# Nanobody mutations at the surface of a Fusobacterium histidine kinase

The starting design was a 113-residue nanobody (VHH) set against the strands and neighbouring helices of a Fusobacterium histidine kinase, possibly a single domain of it. All structures and outcomes here were computed, and none was measured. Numbering runs sequentially along each chain and follows no antibody scheme.

Target sequence: MMIGIFNKTEITVHLAQEYLDFPMVSRSLARRILSNIDKFKVVFLDFENIETIGQGFADEIFRVFKNKHPEISVIPLNTNEEIDFMIKRATNTKF

Starting nanobody: DVQLQASGGGSVQAGGSLRLSCVASQNISNLEAMGWYRQVPGSQRERVALIADTKILYAGSVEGRFTISRDNAKNSIYLQMNNLKPEDSAVYYCRAYNNEFYWGQGTQVTVSS

In CDR2, L50, A52, K55 and L57 surrounded target F44, and K55 also formed a salt bridge with target E10. In CDR3, Y97 and F101 lay against target P76, while R95 and E100 paired with target D84 and K88. E32 in CDR1 formed a salt bridge with target K66.

## Trial 1: A52L and F101W

Carrying A52L and F101W, the complex was predicted to be less stable than the starting design. L52 added target V42 to its F44 contact. W101 reached target I75 and hydrogen-bonded to the P76 backbone, but left D84. Binder A33, L50 and N99 all lost contacts, suggesting that the added bulk displaced other parts of the interface.

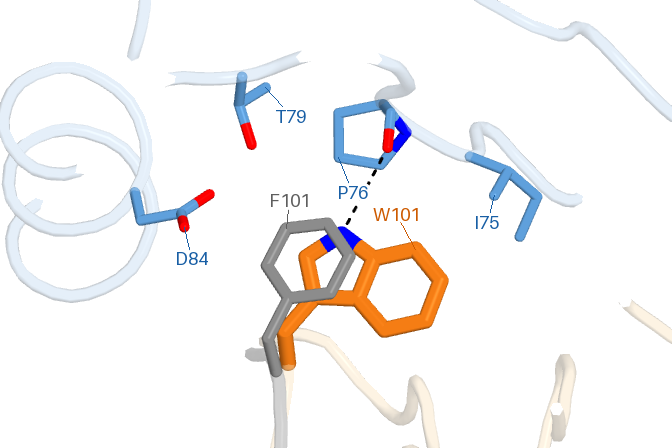
F101W near target I75, P76 and D84, with the old side chain gray, the new one orange and target residues blue. In every panel, a dashed line is a polar contact in that particular model; the description keeps to bonds found in a majority of the models.

## Trial 2: L50F and L57H

Introducing L50F and L57H sharply lowered the predicted affinity. Both leucines had rested on target F44, and the variant could not be placed reliably. Rings may fit poorly in their place, although the two effects were not separated.

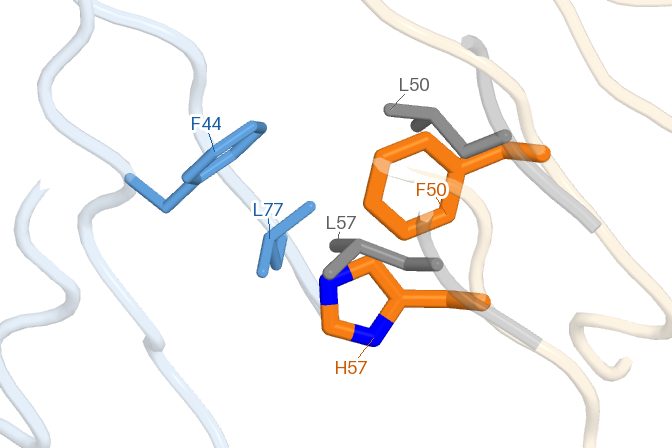
L50F and L57H beside target F44 and L77.

## Trial 3: Y97D and N99G

Predicted affinity after Y97D and N99G stood far below that of the running best, with no dependable binding geometry. Aspartate put a charge where the ring had covered nonpolar target I75 and P76. Glycine removed a side chain that had touched target T91 and hydrogen-bonded to K66. Either change could have been costly.

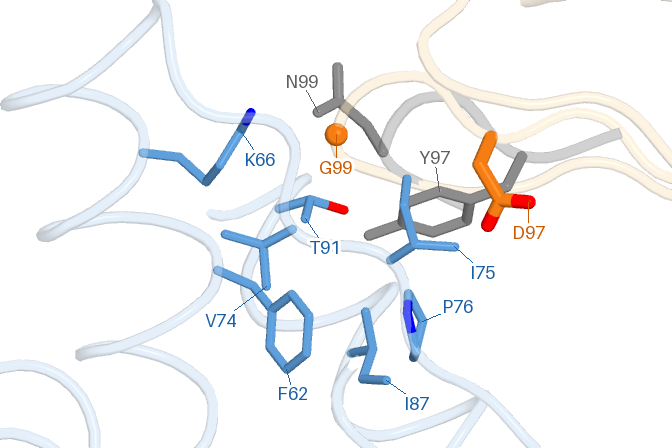
Y97D and N99G with target K66, I75, P76 and T91.

## Trial 4: L57Y and E100A

Following L57Y and E100A, the binder was expected to bind much more weakly. Its position on the target became uncertain. Tyrosine may have crowded target F44, while alanine could not keep the salt bridge to target K88.

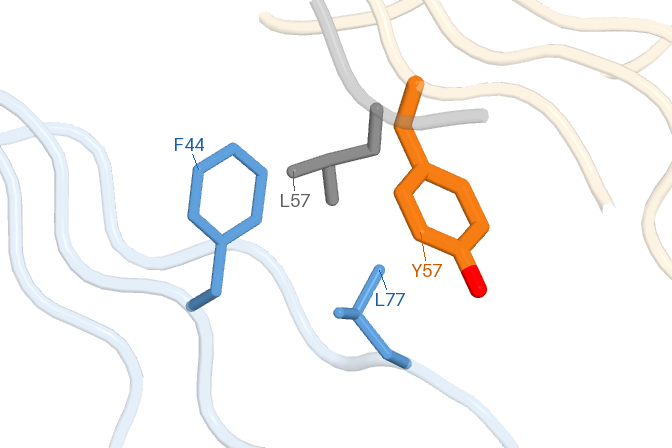
L57Y next to target F44 and L77.

## Trial 5: Y97R

Carrying Y97R alone, the modelled complex appeared far less stable than the running best. No convincing arrangement emerged. A flexible, charged side chain was probably a poor substitute for a flat ring on target I75 and P76.

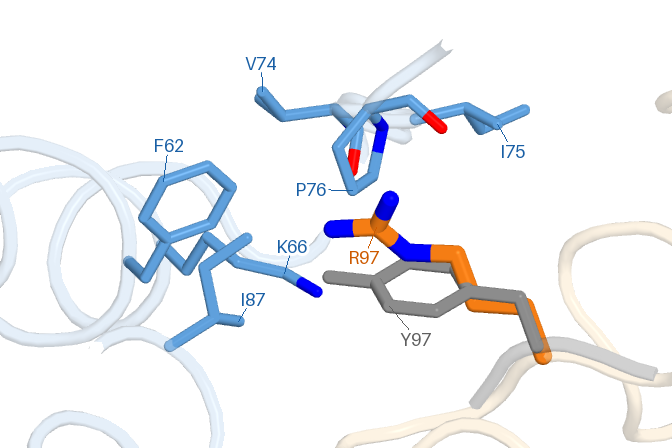
Y97R laid onto the earlier design's pose, near target F62, I75 and P76.

## Trial 6: K55F and Y97W

Introducing K55F and Y97W left the predicted affinity about the same, and neither was kept. F55 traded polar bonds to target T9 and E10 for packing across T9, E10, V42 and F44. W97 extended to target F62 and I87 and hydrogen-bonded to the V74 backbone. Binder E32 gained target S73, but E100 lost K88 and N99 lost K66, so gains and losses may have cancelled.

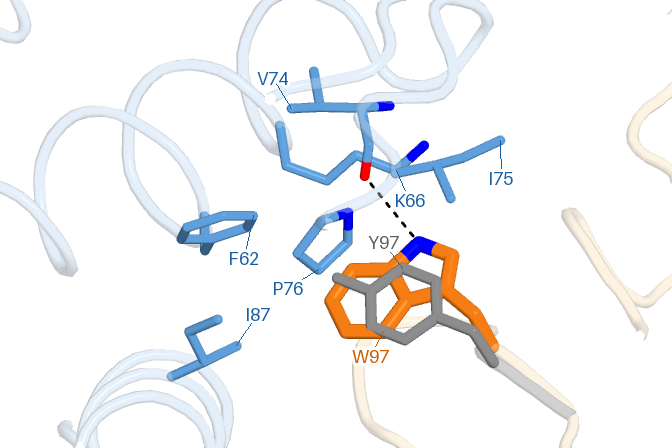
Y97W among target F62, V74, I75, P76 and I87.

## Trial 7: Y97F and E100Q

Computed affinity after Y97F and E100Q stood above that of the running best, and both mutations were carried forward. F97, lacking the hydroxyl, kept target I75 and P76 and added F62, consistent with a hydrophobic site. Q100 gave up the salt bridge but still lay against target K88, and it hydrogen-bonded to N92. Binder N99 lost its bond to target K66. Neither mutation was tested alone.

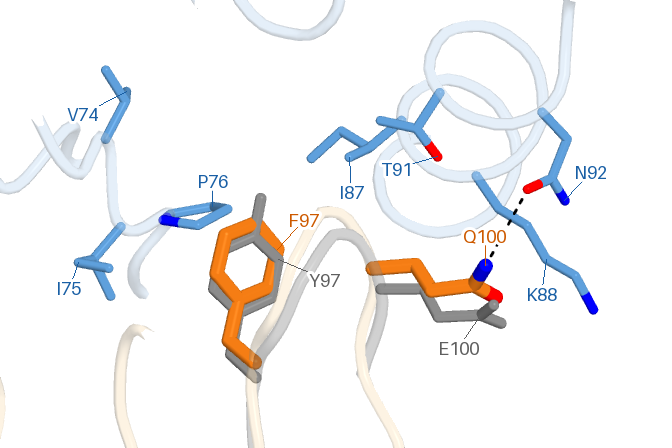
Y97F and E100Q with target I75, P76, K88 and N92.

## Trial 8: L50F and F97L

Following L50F and F97L, the binder was predicted to bind far more weakly. It found no reliable placement. Leucine offered less flat surface to target F62, I75 and P76, but the larger residue beside target F44 could equally have been responsible.

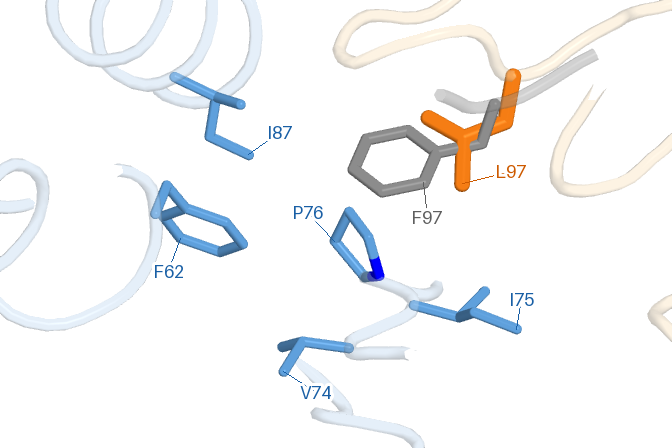
F97L facing target F62, I75 and P76.

## Trial 9: D53N and Q100E

Carrying D53N and Q100E, the complex was computed to be less stable than the running best. In CDR2, D53 had formed a salt bridge with target K41, whereas neutral N53 turned to target E10 and V42. The restored E100 only grazed target K88, T91 and N92, without recovering its salt bridge. Binder L57 also left target F44, so the cost may have been spread across the interface.

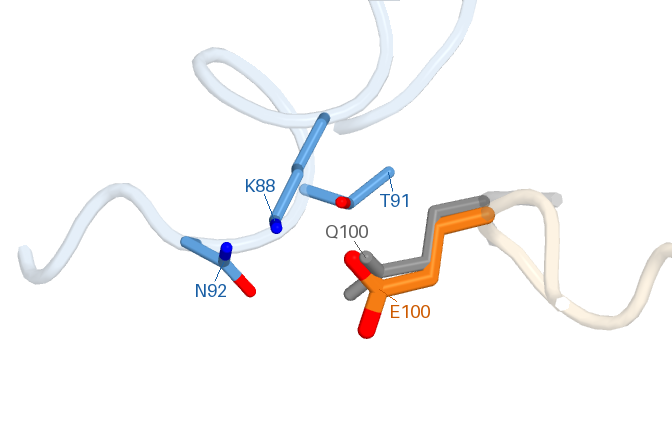
Q100E near target K88, T91 and N92.

## Trial 10: D53E and F97Y

Introducing D53E and F97Y lowered the predicted affinity. E53 kept the charge but lost target K41 and found no lasting partner. Y97 hydrogen-bonded to the target V74 backbone but no longer reached F62, and binder L57 again left target F44. The new hydrogen bond apparently did not compensate.

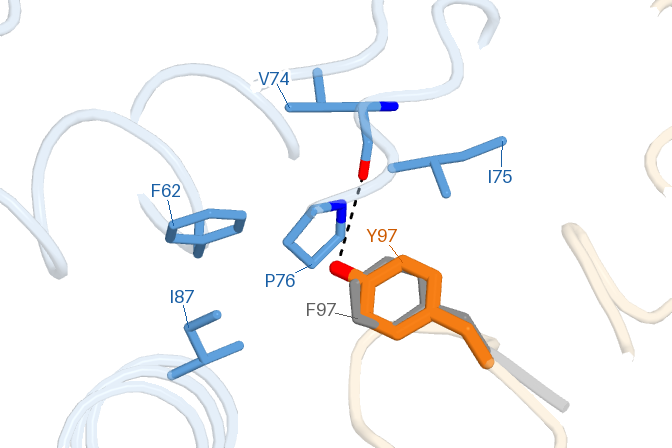
F97Y with target F62, V74, I75 and P76.

## Trial 11: N99E

Modelled affinity after N99E stood below that of the running best. N99 had lain against target T91 and made a backbone hydrogen bond with it. E99 merely brushed target K66, I87 and T91, and binder F97 lost target F62. The glutamate seemingly disturbed a close fit without gaining a salt bridge to the lysine.

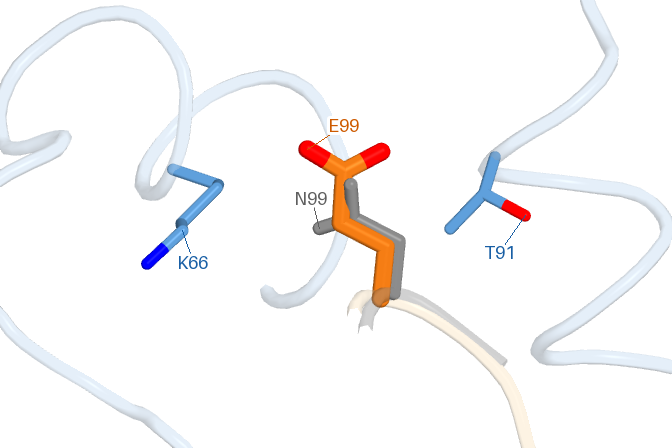
N99E near target K66 and T91.

## Trial 12: K55V

Following K55V, the binder was predicted to bind more strongly, and the mutation was kept. Valine retained the packing on target E10 and F44 but gave up the salt bridge to E10 and the hydrogen bond to T9. Binder E32 also lost target S73, and F97 lost F62, so the contacts alone did not explain the gain. A compact nonpolar residue may cost less to immobilize and desolvate than lysine.

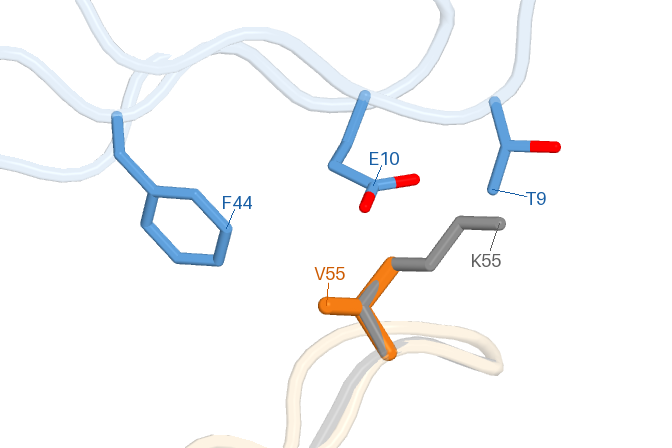
K55V beside target T9, E10 and F44.

## Trial 13: L50F and L57F

Carrying L50F and L57F, the modelled complex appeared much less stable than the running best. F50 touched target F44 and L77, but F57 made no persistent contact, and binder N99 lost its backbone bond to target T91. Two rings apparently could not share F44 as the leucines had.

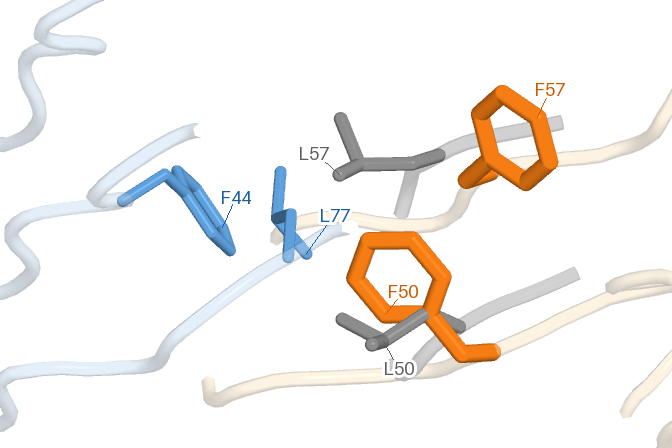
L50F and L57F with target F44 and L77.

## Trial 14: E32D and A52G

Introducing E32D and A52G greatly lowered the expected affinity. D32 kept the salt bridge to target K66 and added a hydrogen bond to S73. G52 lost target F44, and neighbouring binder D53 came away from target K41. Removing the alanine methyl group may have loosened CDR2.

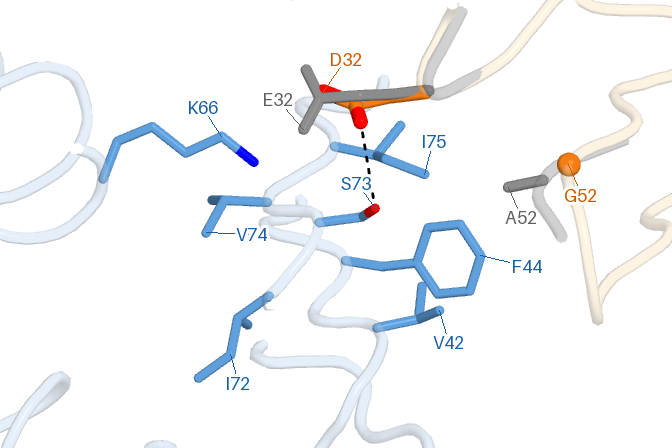
E32D and A52G near target F44, K66 and S73.

## Trial 15: E32D and D53Q

Predicted affinity after E32D and D53Q stood above that of the running best, and both were retained. D32 again engaged target K66 and S73. Q53 replaced the salt bridge with hydrogen bonds to target S73 and the backbones of K41 and E71, while packing against K41 and V42. Its long, neutral side chain can donate hydrogen bonds, which probably suited these loops. Binder A52 moved from target F44 to V42, and F97 exchanged target I75 for F62. Because E32D appeared here too, the preceding loss more likely involved A52G.

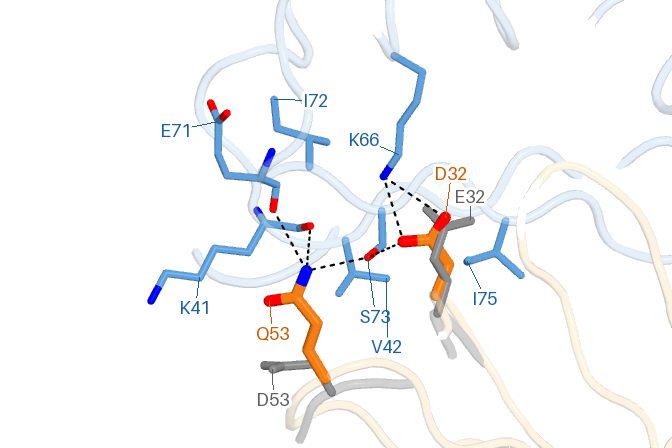
D53Q and E32D with target K41, V42, K66, E71 and S73.

## Trial 16: V55Y and F101H

Following V55Y and F101H, the binder was expected to bind far more weakly. The variant had no well-defined position. V55 had fitted against target E10, V42 and F44, and F101 against P76 and D84. Phenylalanine at 55 had seemed tolerable earlier, so the added hydroxyl or the more polar histidine was a likelier cause than bulk alone.

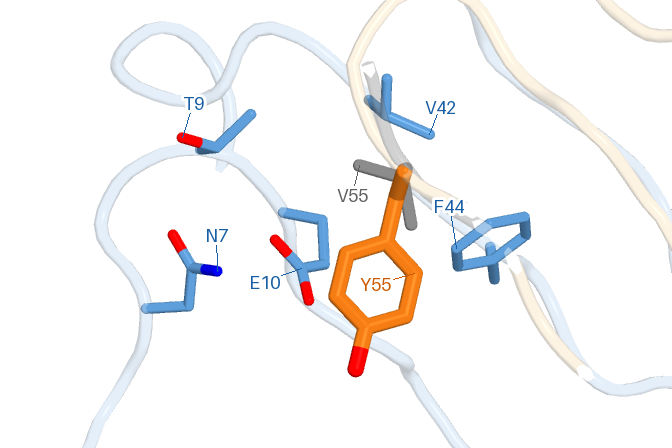
V55Y laid onto the earlier design's pose, near target E10, V42 and F44.

## Trial 17: D32E and L57P

Carrying D32E and L57P, the complex was predicted to be far less stable than the running best. E32 preserved the aspartate's contacts with target K66 and S73. P57 lost target F44, while binder A52 lost V42 and Q53 lost K41. With these losses concentrated in CDR2, backbone distortion by proline was the more plausible explanation.

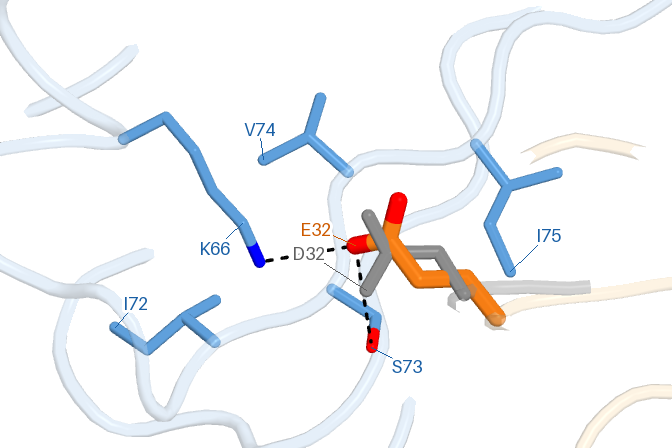
D32E beside target K66 and S73.

## The resulting design

The best design came from trial 15 and combined E32D, D53Q, K55V, Y97F and E100Q. It was predicted to bind far better than the starting nanobody, and its interface was modelled with confidence.

Final nanobody: DVQLQASGGGSVQAGGSLRLSCVASQNISNLDAMGWYRQVPGSQRERVALIAQTVILYAGSVEGRFTISRDNAKNSIYLQMNNLKPEDSAVYYCRAFNNQFYWGQGTQVTVSS

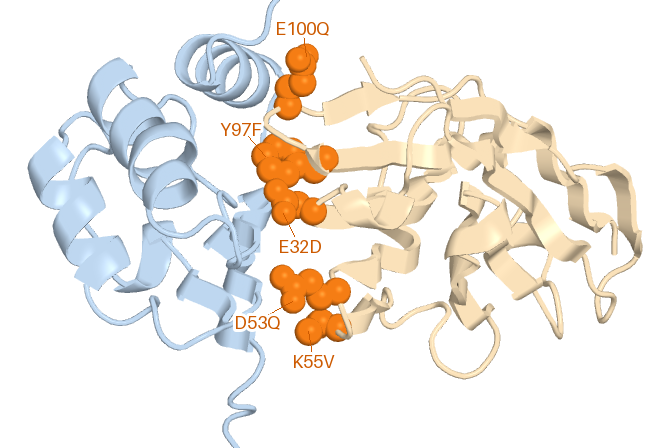
The whole final complex, with the target pale blue, the binder pale orange and the side chains that differ from the start as orange spheres.

## What the target asks of a binder

The predictions favored hydrophobic cover at two sites. Around target V42 and F44, they favored aliphatic side chains: binder L50, A52, V55 and L57. Around target F62, P76 and I87, they favored an aromatic residue at binder position 97, with phenylalanine in the best design, and F101 alongside on P76.

At the edges, they favored an acid at binder position 32 for target K66, glutamine at 53 for the K41 and E71 backbones, N99 against target T91, and Q100 against K88. Binder R95 remained paired with target D84, and framework R47 with N78, though neither was varied. Salt bridges were not always needed, since those from positions 53, 55 and 100 were given up as predicted binding improved.

The clearest changes to avoid were arginine at 97 and glutamate at 99, each tested alone. The predictions also disfavored designs with phenylalanine at 50, aromatics or proline at 57, glycine or leucine at 52, other non-aromatic residues at 97, or histidine or tryptophan at 101, although that evidence came only from paired mutations.